The target is an antibiotic biosynthesis monooxygenase from Chelatococcus asaccharovorans, and the binder is a nanobody, a single antibody domain that makes contact mainly through three loops, CDR1 to CDR3. The site sets a mixed chemical problem. Much of it is nonpolar, made of methionine, alanine, leucine and isoleucine, which favors greasy side chains that fit closely. Around that lie charged residues and exposed backbone, which need polar partners. Every structure and outcome here is computed; nothing was measured in a laboratory.

Target sequence: MTGIIEIVHFRLTSGSSEEDFLEEAKKASRFLQSCQGFVRRHLSKGGDGAWIDHVEWTDMEAARAAADALMKAPSLAAFIAAIDASSAVMAHNRLMLMAE
Starting binder sequence: DVQLVESGGGLVNPGGSLRLSCAASGRTSSTSAMGWFRQAPGKEREFVVAIRGGWLRLDAVSLEGRFTISRDNAKNTVYLQINSLRPEDTAVYYCASPSWEGTIRMSDEGSYAYWGQGTLVTVSS

The two are predicted to dock like this:
């Protein structure tokens, strides 16, 4: 049985630097890696400047708990602040097929 | 299942301020995001402001920053501070929370699954 894919599409706020955001994103990775049910994370950026944060979890309860904890963690405030809230779209999909 | 109850509505003078409250009960771990919407007489319900966790805030740009959301996790309560009230702010104000099963965009009414009954704010002219 496959887990849950958490997907967030977003843009950065104007004035945010990619290099600074990646530093904050690394802190977020360390946080997520400590959460129960974390499997892997891929953070990517398209040519048009849109970002996708793709996180695999073992189950929905793990994804929900981690998302709640991340949004409350003071150490990740700068990571969250770099995200343009009006652009952010989040979904949680069941992983139906994986090929490697 | 989350239950949301708004309070704090009433009659106010133009230029005044008002603080609305939204108390959440039930499975409050499902309320990581909370939003405020309003519906004026004869108009469609419109987005006002939202907060996710303690950090991610989104305001409707047309409201010029007069509406501020804050959250008290210990009381499972969010607040809407409304400043510089105008007659056009007269509306029923609703708090709402999304479900995890849907696609979530904080300004979209369709992202929200749980709604309060609303509280009326009347700004005298």

Binder positions are counted straight along the chain, not by an antibody scheme. In the starting model, CDR2 supplies the greasy center: W55 lies over target M71, A77 and I80, L56 over M71, I80 and A85, and L58 over A85 and S86. In CDR3, W100 covers target M60, A67 and M90, while I104 pairs backbone to backbone with M90.

## Variant 1: positions 32, 57, 102 and 104

The mutations are S to N at position 32 (CDR1), R to N at position 57 (CDR2), and G to I at position 102 and I to M at position 104 (both CDR3). Together they are predicted to bind far worse. In the starting design, S32 rests on target D68 and I104 holds M90, while R57 and G102 make only light contact. The variant has no reliable modelled placement, so its new contacts are unknown and no single mutation can be blamed.

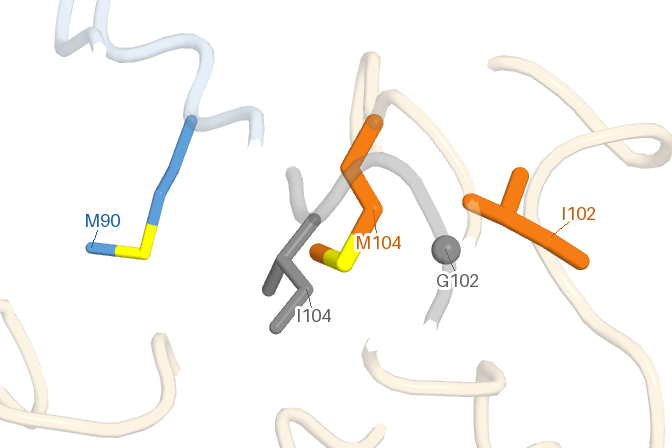
Close-up of I to M at position 104 and G to I at position 102, with old side chains gray, new ones orange and target M90 blue. Here and below, any dashes link polar atoms that lie close in one sampled model; the text follows the consensus of the predictions, so the two can differ.

## Variant 2: positions 55, 58, 103 and 105

Two CDR2 mutations, W to L at position 55 and L to F at position 58, join two in CDR3, T to R at position 103 and R to F at position 105. The set comes out far behind in the prediction. W55 and R105 each use their side chains to hydrogen-bond target backbone, W55 at M71 and A73, R105 at S86. Leucine and phenylalanine side chains cannot do that, which may contribute, though the four effects are not separated.

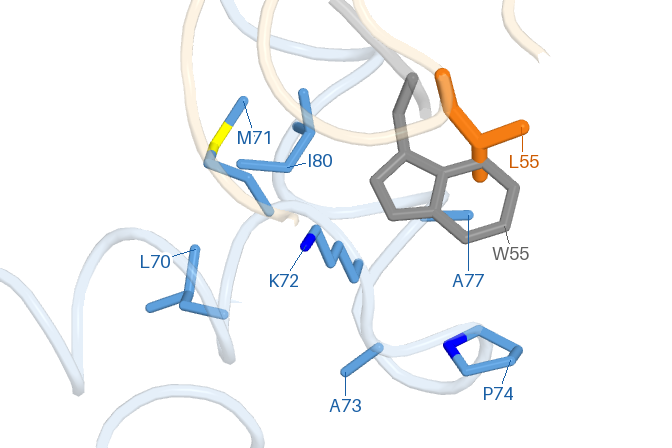
W to L at position 55, laid onto the earlier design's pose, with target L70, M71, K72, A73, P74, A77 and I80.

## Variant 3: position 99

The single mutation is S to R at position 99, in CDR3. Predicted binding is far weaker. S99 has no steady contact with the target, so no lost interaction accounts for this, and the variant's own pose is too uncertain to help. Arginine is much larger than serine and positively charged, but the contacts do not show why that should matter here.

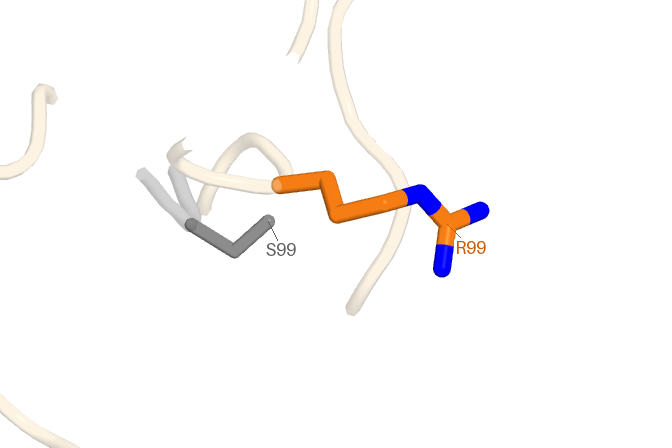
S to R at position 99, with no target residue close enough to be drawn.

## Variant 4: position 56

Here L becomes G at position 56, in CDR2. The variant is predicted to bind far worse than the best design so far, which is still the starting one. L56 lies against target M71, I80 and A85, all nonpolar. Glycine has no side chain to fill that space, and this loss of greasy contact is the likely reason.

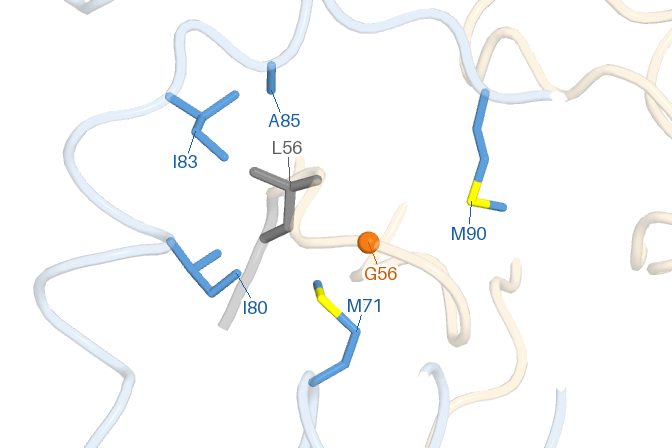
L to G at position 56, laid onto the earlier design's pose, with target M71, I80, I83, A85 and M90.

## Variant 5: position 111

S changes to D at position 111, near the end of CDR3. The prediction puts it behind, by a plain margin rather than a large one. S111 has no steady contact with the target, and the variant's placement is not dependable. The mutation adds a negative charge, but the contacts leave its effect unexplained.

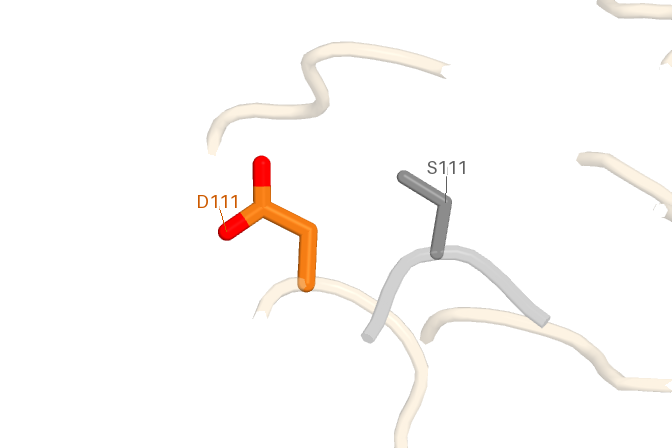
S to D at position 111, with no target residue close enough to be drawn.

## Variant 6: position 58

At position 58, in CDR2, L becomes I. Predicted binding is far weaker. L58 sits on target A85 and S86. Isoleucine is just as greasy and the same size, so polarity cannot be the cause; the different branching may fit less well, but without a trustworthy pose that stays a guess.

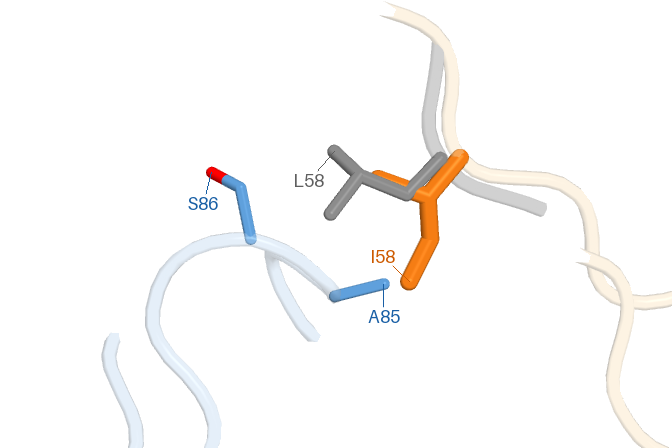
L to I at position 58, with target A85 and S86.

## Variant 7: positions 52, 99, 101 and 103

R to V at position 52 (CDR2) is combined with three CDR3 mutations: S to R at position 99, E to D at position 101 and T to V at position 103. This set comes out far ahead in the prediction, and all four mutations are carried forward. V52 keeps contact with target M90 but not M71, while W55 now reaches L70 and M90, and L56 reaches I83. W55 also gives up K72 and A73. Swapping charged arginine for greasy valine may suit M90, but the gain belongs to the set. R99 still touches nothing, and the same mutation alone fared far worse.

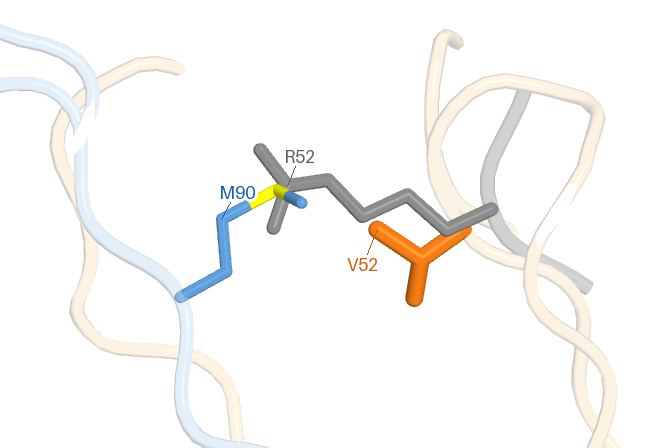
R to V at position 52, the old binder laid onto the new pose, with target M90.

## Variant 8: positions 30, 56 and 57

Starting from the improved design, S becomes W at position 30 (CDR1), L becomes N at position 56 and R becomes Y at position 57 (both CDR2). The trio is predicted to bind far worse. L56 now packs against target I83 and A85, where polar asparagine is probably a poor substitute. S30 lightly touches R64 and R57 lightly touches A85, so their shares remain unclear.

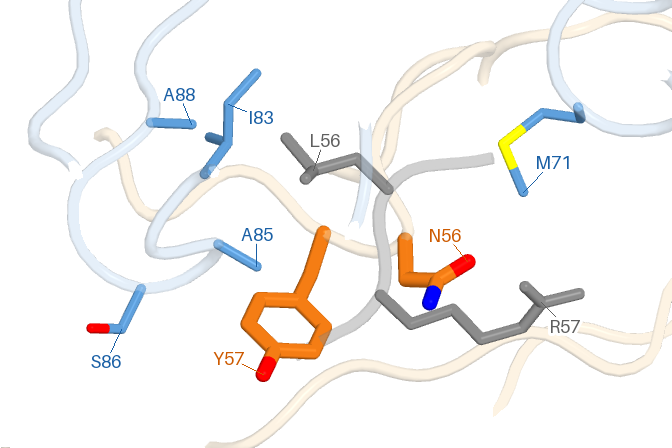
L to N at position 56 and R to Y at position 57, with target M71, I83, A85, S86 and A88.

## Variant 9: position 56

L to S at position 56 is the only mutation. It falls far behind the best design so far in the prediction. The leucine's neighbors on the target, I83 and A85, are nonpolar; serine is both smaller and polar, so it likely covers them less well. The result matches that of glycine at the same position.

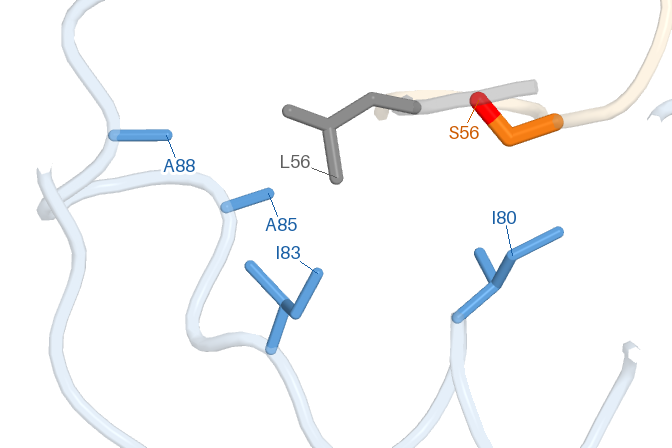
L to S at position 56, laid onto the earlier design's pose, with target I80, I83, A85 and A88.

## Variant 10: positions 30, 52, 103 and 104

S to T at position 30 (CDR1) and V to I at position 52 (CDR2) are joined in CDR3 by V to T at position 103 and I to S at position 104. Predicted binding is far weaker. I104 pairs with target M90 through backbone, while V52 touches M90 and V103 brushes V89, M90 and A91. Two of the mutations put polar side chains beside this mostly greasy strand, a plausible but unisolated cause.

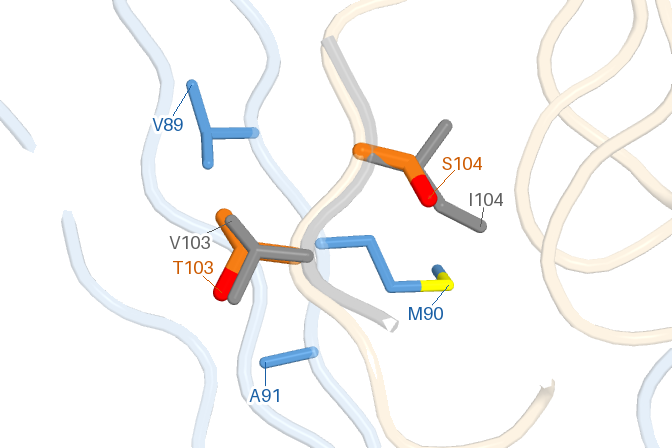
I to S at position 104 and V to T at position 103, with target V89, M90 and A91.

## Variant 11: position 106

M changes to E at position 106, in CDR3. The variant is predicted to bind far worse. M106 packs on target A85, a small nonpolar residue. Glutamate brings a negative charge that A85 cannot pair with, which is a likely reason, although the variant has no dependable pose to confirm it.

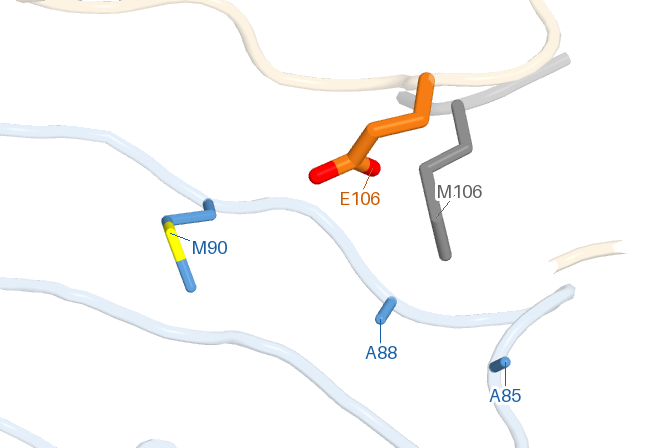
M to E at position 106, laid onto the earlier design's pose, with target A85, A88 and M90.

## Variant 12: positions 29, 30, 57 and 104

Two CDR1 mutations, S to G at position 29 and S to D at position 30, come with R to K at position 57 (CDR2) and I to V at position 104 (CDR3). The set is predicted to bind worse, though not drastically. D30 gains a salt bridge with target R64, and V104 keeps the backbone pairing with M90. Against that, G29 loses its light touch on R64 and L56 loses I83. The added salt bridge evidently does not make up for the rest.

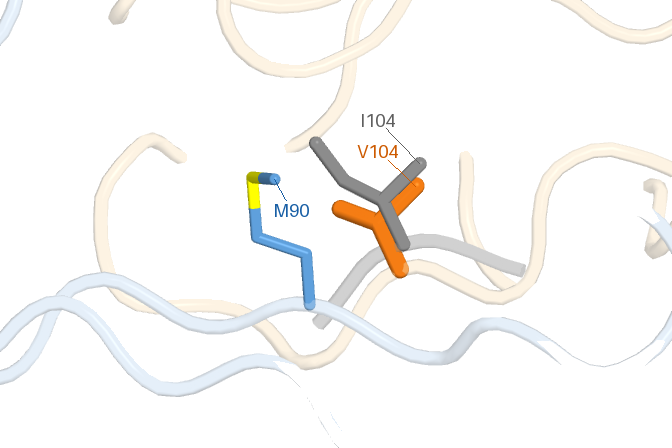
I to V at position 104, with target M90.

## Variant 13: position 106

Position 106 in CDR3 changes again, this time from M to P. This one comes out ahead in the prediction, and P106 is kept. The direct contact actually becomes lighter: P106 only grazes target A85 and A88, while W55 gains packing on A67. Proline is nonpolar, which suits these alanines, and its rigidity may steady the loop, but the contacts do not prove it.

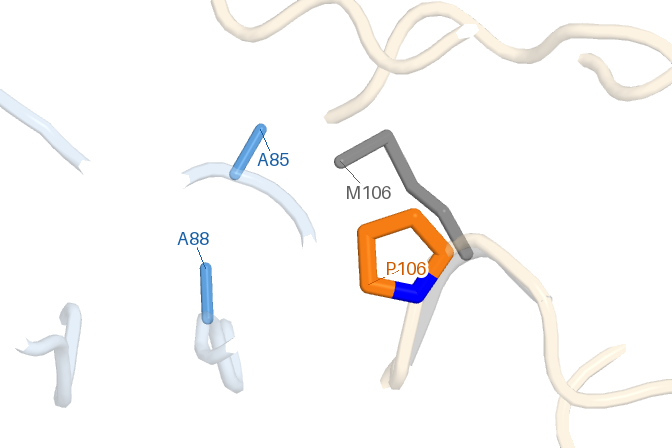
M to P at position 106, with target A85 and A88.

## Variant 14: positions 98, 102 and 111

Three CDR3 mutations come together: P to N at position 98, G to L at position 102 and S to D at position 111. Predicted binding is stronger, so all three join the best design so far. N98 and D111 make no steady contact, and L102 only brushes target M90. The gains lie elsewhere: T31's backbone hydrogen-bonds R64, W100 packs on H92, and I104 packs on M90. An indirect effect on loop shape is possible, but the contributions are not separated, and D111 alone did worse in the starting design.

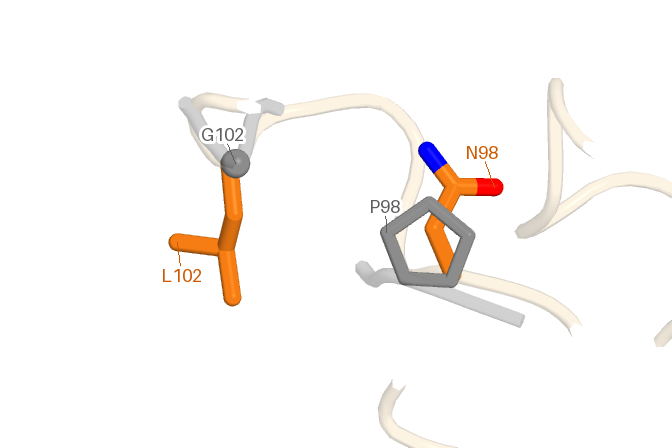
G to L at position 102 and P to N at position 98, with no target residue close enough to be drawn.

## Variant 15: position 54

G becomes H at position 54, in CDR2. The prediction places it far behind. G54 lightly touches target A67 and M71, next to the tryptophan at position 55. Histidine is much bulkier than glycine, so crowding is the likely problem, though the variant's actual placement is unresolved.

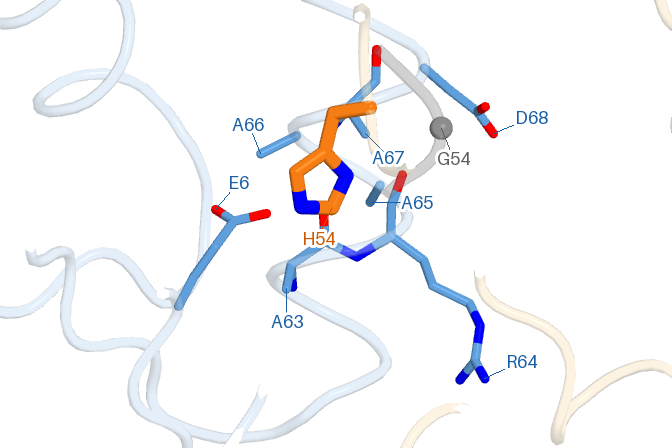
G to H at position 54, laid onto the earlier design's pose, with target E6, A63, R64, A65, A66, A67 and D68.

## Variant 16: positions 29, 58 and 100

The mutations are S to Y at position 29 (CDR1), L to Y at position 58 (CDR2) and W to F at position 100 (CDR3). Together they are predicted to bind far worse. W100 packs on target I4, M60 and H92, and phenylalanine, though aromatic, is smaller and may cover less. L58's contact with A85 and S86 and the S29 backbone hydrogen bond to R64 are also put at risk, so the cause stays shared.

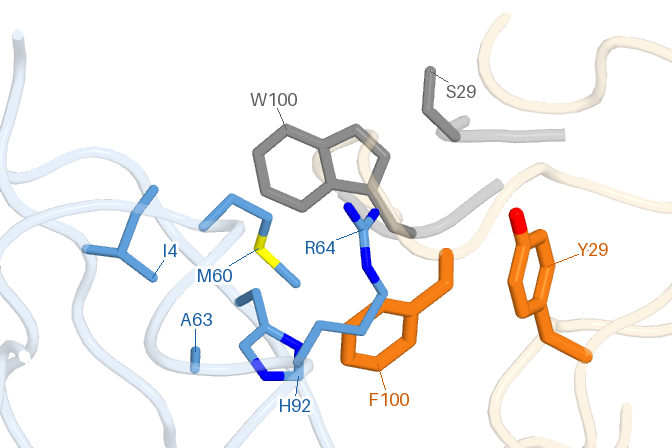
W to F at position 100 and S to Y at position 29, with target I4, M60, A63, R64 and H92.

## Variant 17: position 32

S to D at position 32, in CDR1, is tested alone. Predicted binding drops by a large margin. S32 now only grazes target M60. Aspartate is larger than serine and charged, a poor match for a nonpolar methionine, which may explain part of the result.

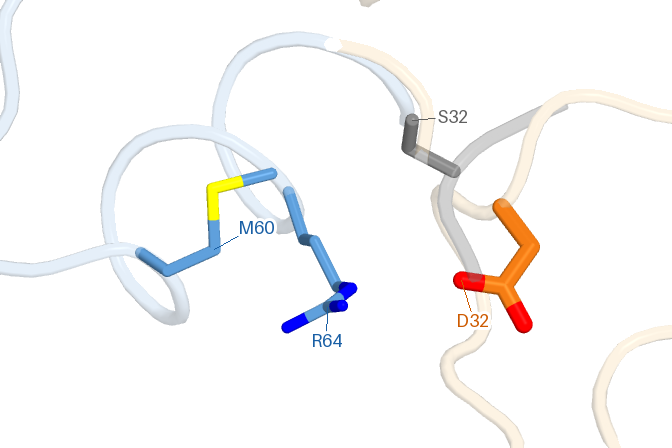
S to D at position 32, laid onto the earlier design's pose, with target M60 and R64.

## Variant 18: positions 31, 56 and 100

T becomes I at position 31 (CDR1), L becomes W at position 56 (CDR2) and W becomes L at position 100 (CDR3). The variant comes out far behind. L56 packs on target I83, A85 and M90, and W100 on I4, M60 and H92. Both replacements are greasy, so size and shape are likelier problems than polarity, but the three mutations cannot be told apart.

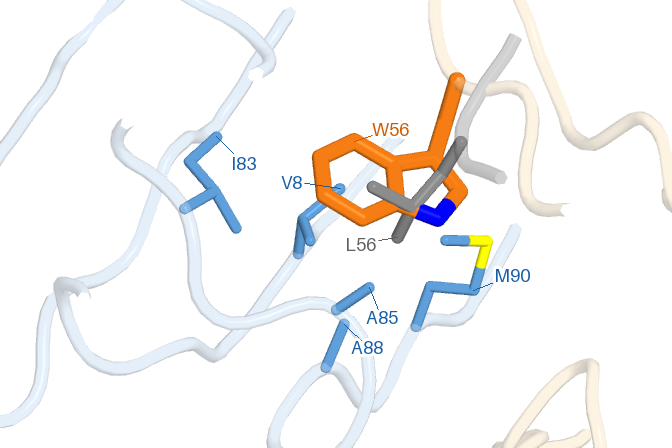
L to W at position 56, with target V8, I83, A85, A88 and M90.

## Variant 19: positions 57, 102, 103 and 104

R to K at position 57 (CDR2) accompanies L to S at position 102, V to T at position 103 and I to F at position 104 in CDR3. It is predicted to bind far worse. F104 keeps the backbone pairing with target M90 but loses its packing there; L56 also lets go of A85, and L58 of S86. K57 gains M71 and W55 gains F79. Larger phenylalanine may disturb the fit, yet the set does not isolate it.

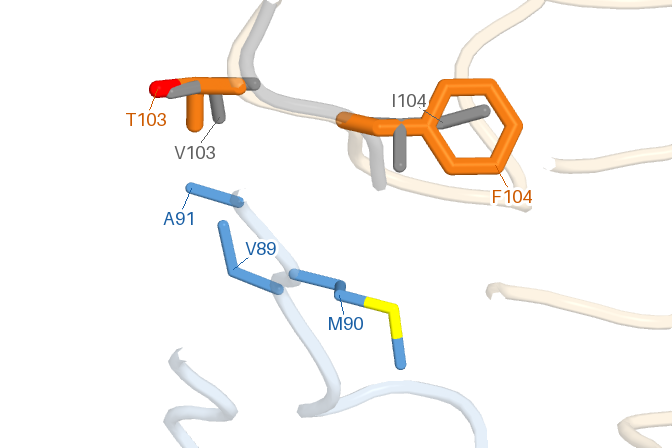
I to F at position 104 and V to T at position 103, with target V89, M90 and A91.

## What this target wants from a binder

The overall best is variant 14, predicted to bind far better than the starting design. It carries V52, N98, R99, D101, L102, V103, P106 and D111.

Final binder sequence: DVQLVESGGGLVNPGGSLRLSCAASGRTSSTSAMGWFRQAPGKEREFVVAIVGGWLRLDAVSLEGRFTISRDNAKNTVYLQINSLRPEDTAVYYCASNRWDLVIRPSDEGDYAYWGQGTLVTVSS

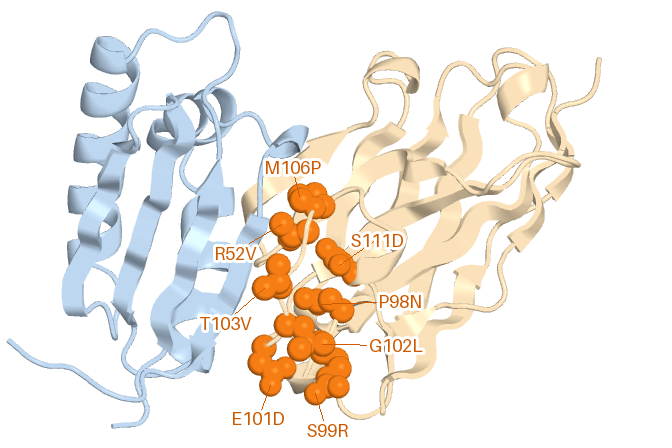
The whole final complex, target pale blue and binder pale orange, with the side chains that differ from the start as orange spheres.

The predictions favor a greasy CDR2 center. Position 56 wants leucine: glycine and serine each fared far worse alone, and asparagine and tryptophan did so within sets. Position 58 also favors leucine, since even isoleucine fell far behind. Keep tryptophan at position 55, which covers target V8, A67, M71, I80, I83 and M90 and hydrogen-bonds E6; its one replacement, leucine, was tested only in a set. Keep position 54 as glycine, where histidine did badly.

In CDR3, an aromatic as large as tryptophan seems to suit position 100, against target I4, M60 and H92, and isoleucine suits position 104, on M90. Their replacements all lost, but always alongside other mutations. Position 106 favors proline over methionine and rejects glutamate. Valine at positions 52 and 103 arrived in a winning set, so its own value is uncertain.

In CDR1, small serine is favored at position 32, and the backbones of S29 and T31 hydrogen-bond target R64. Avoid placing charge against the nonpolar surface, and do not count on a new salt bridge to rescue a weakened greasy core. Finally, judge mutations away from the interface in context: R99 and D111 each looked worse alone in the starting design, yet both belong to sets that came out ahead.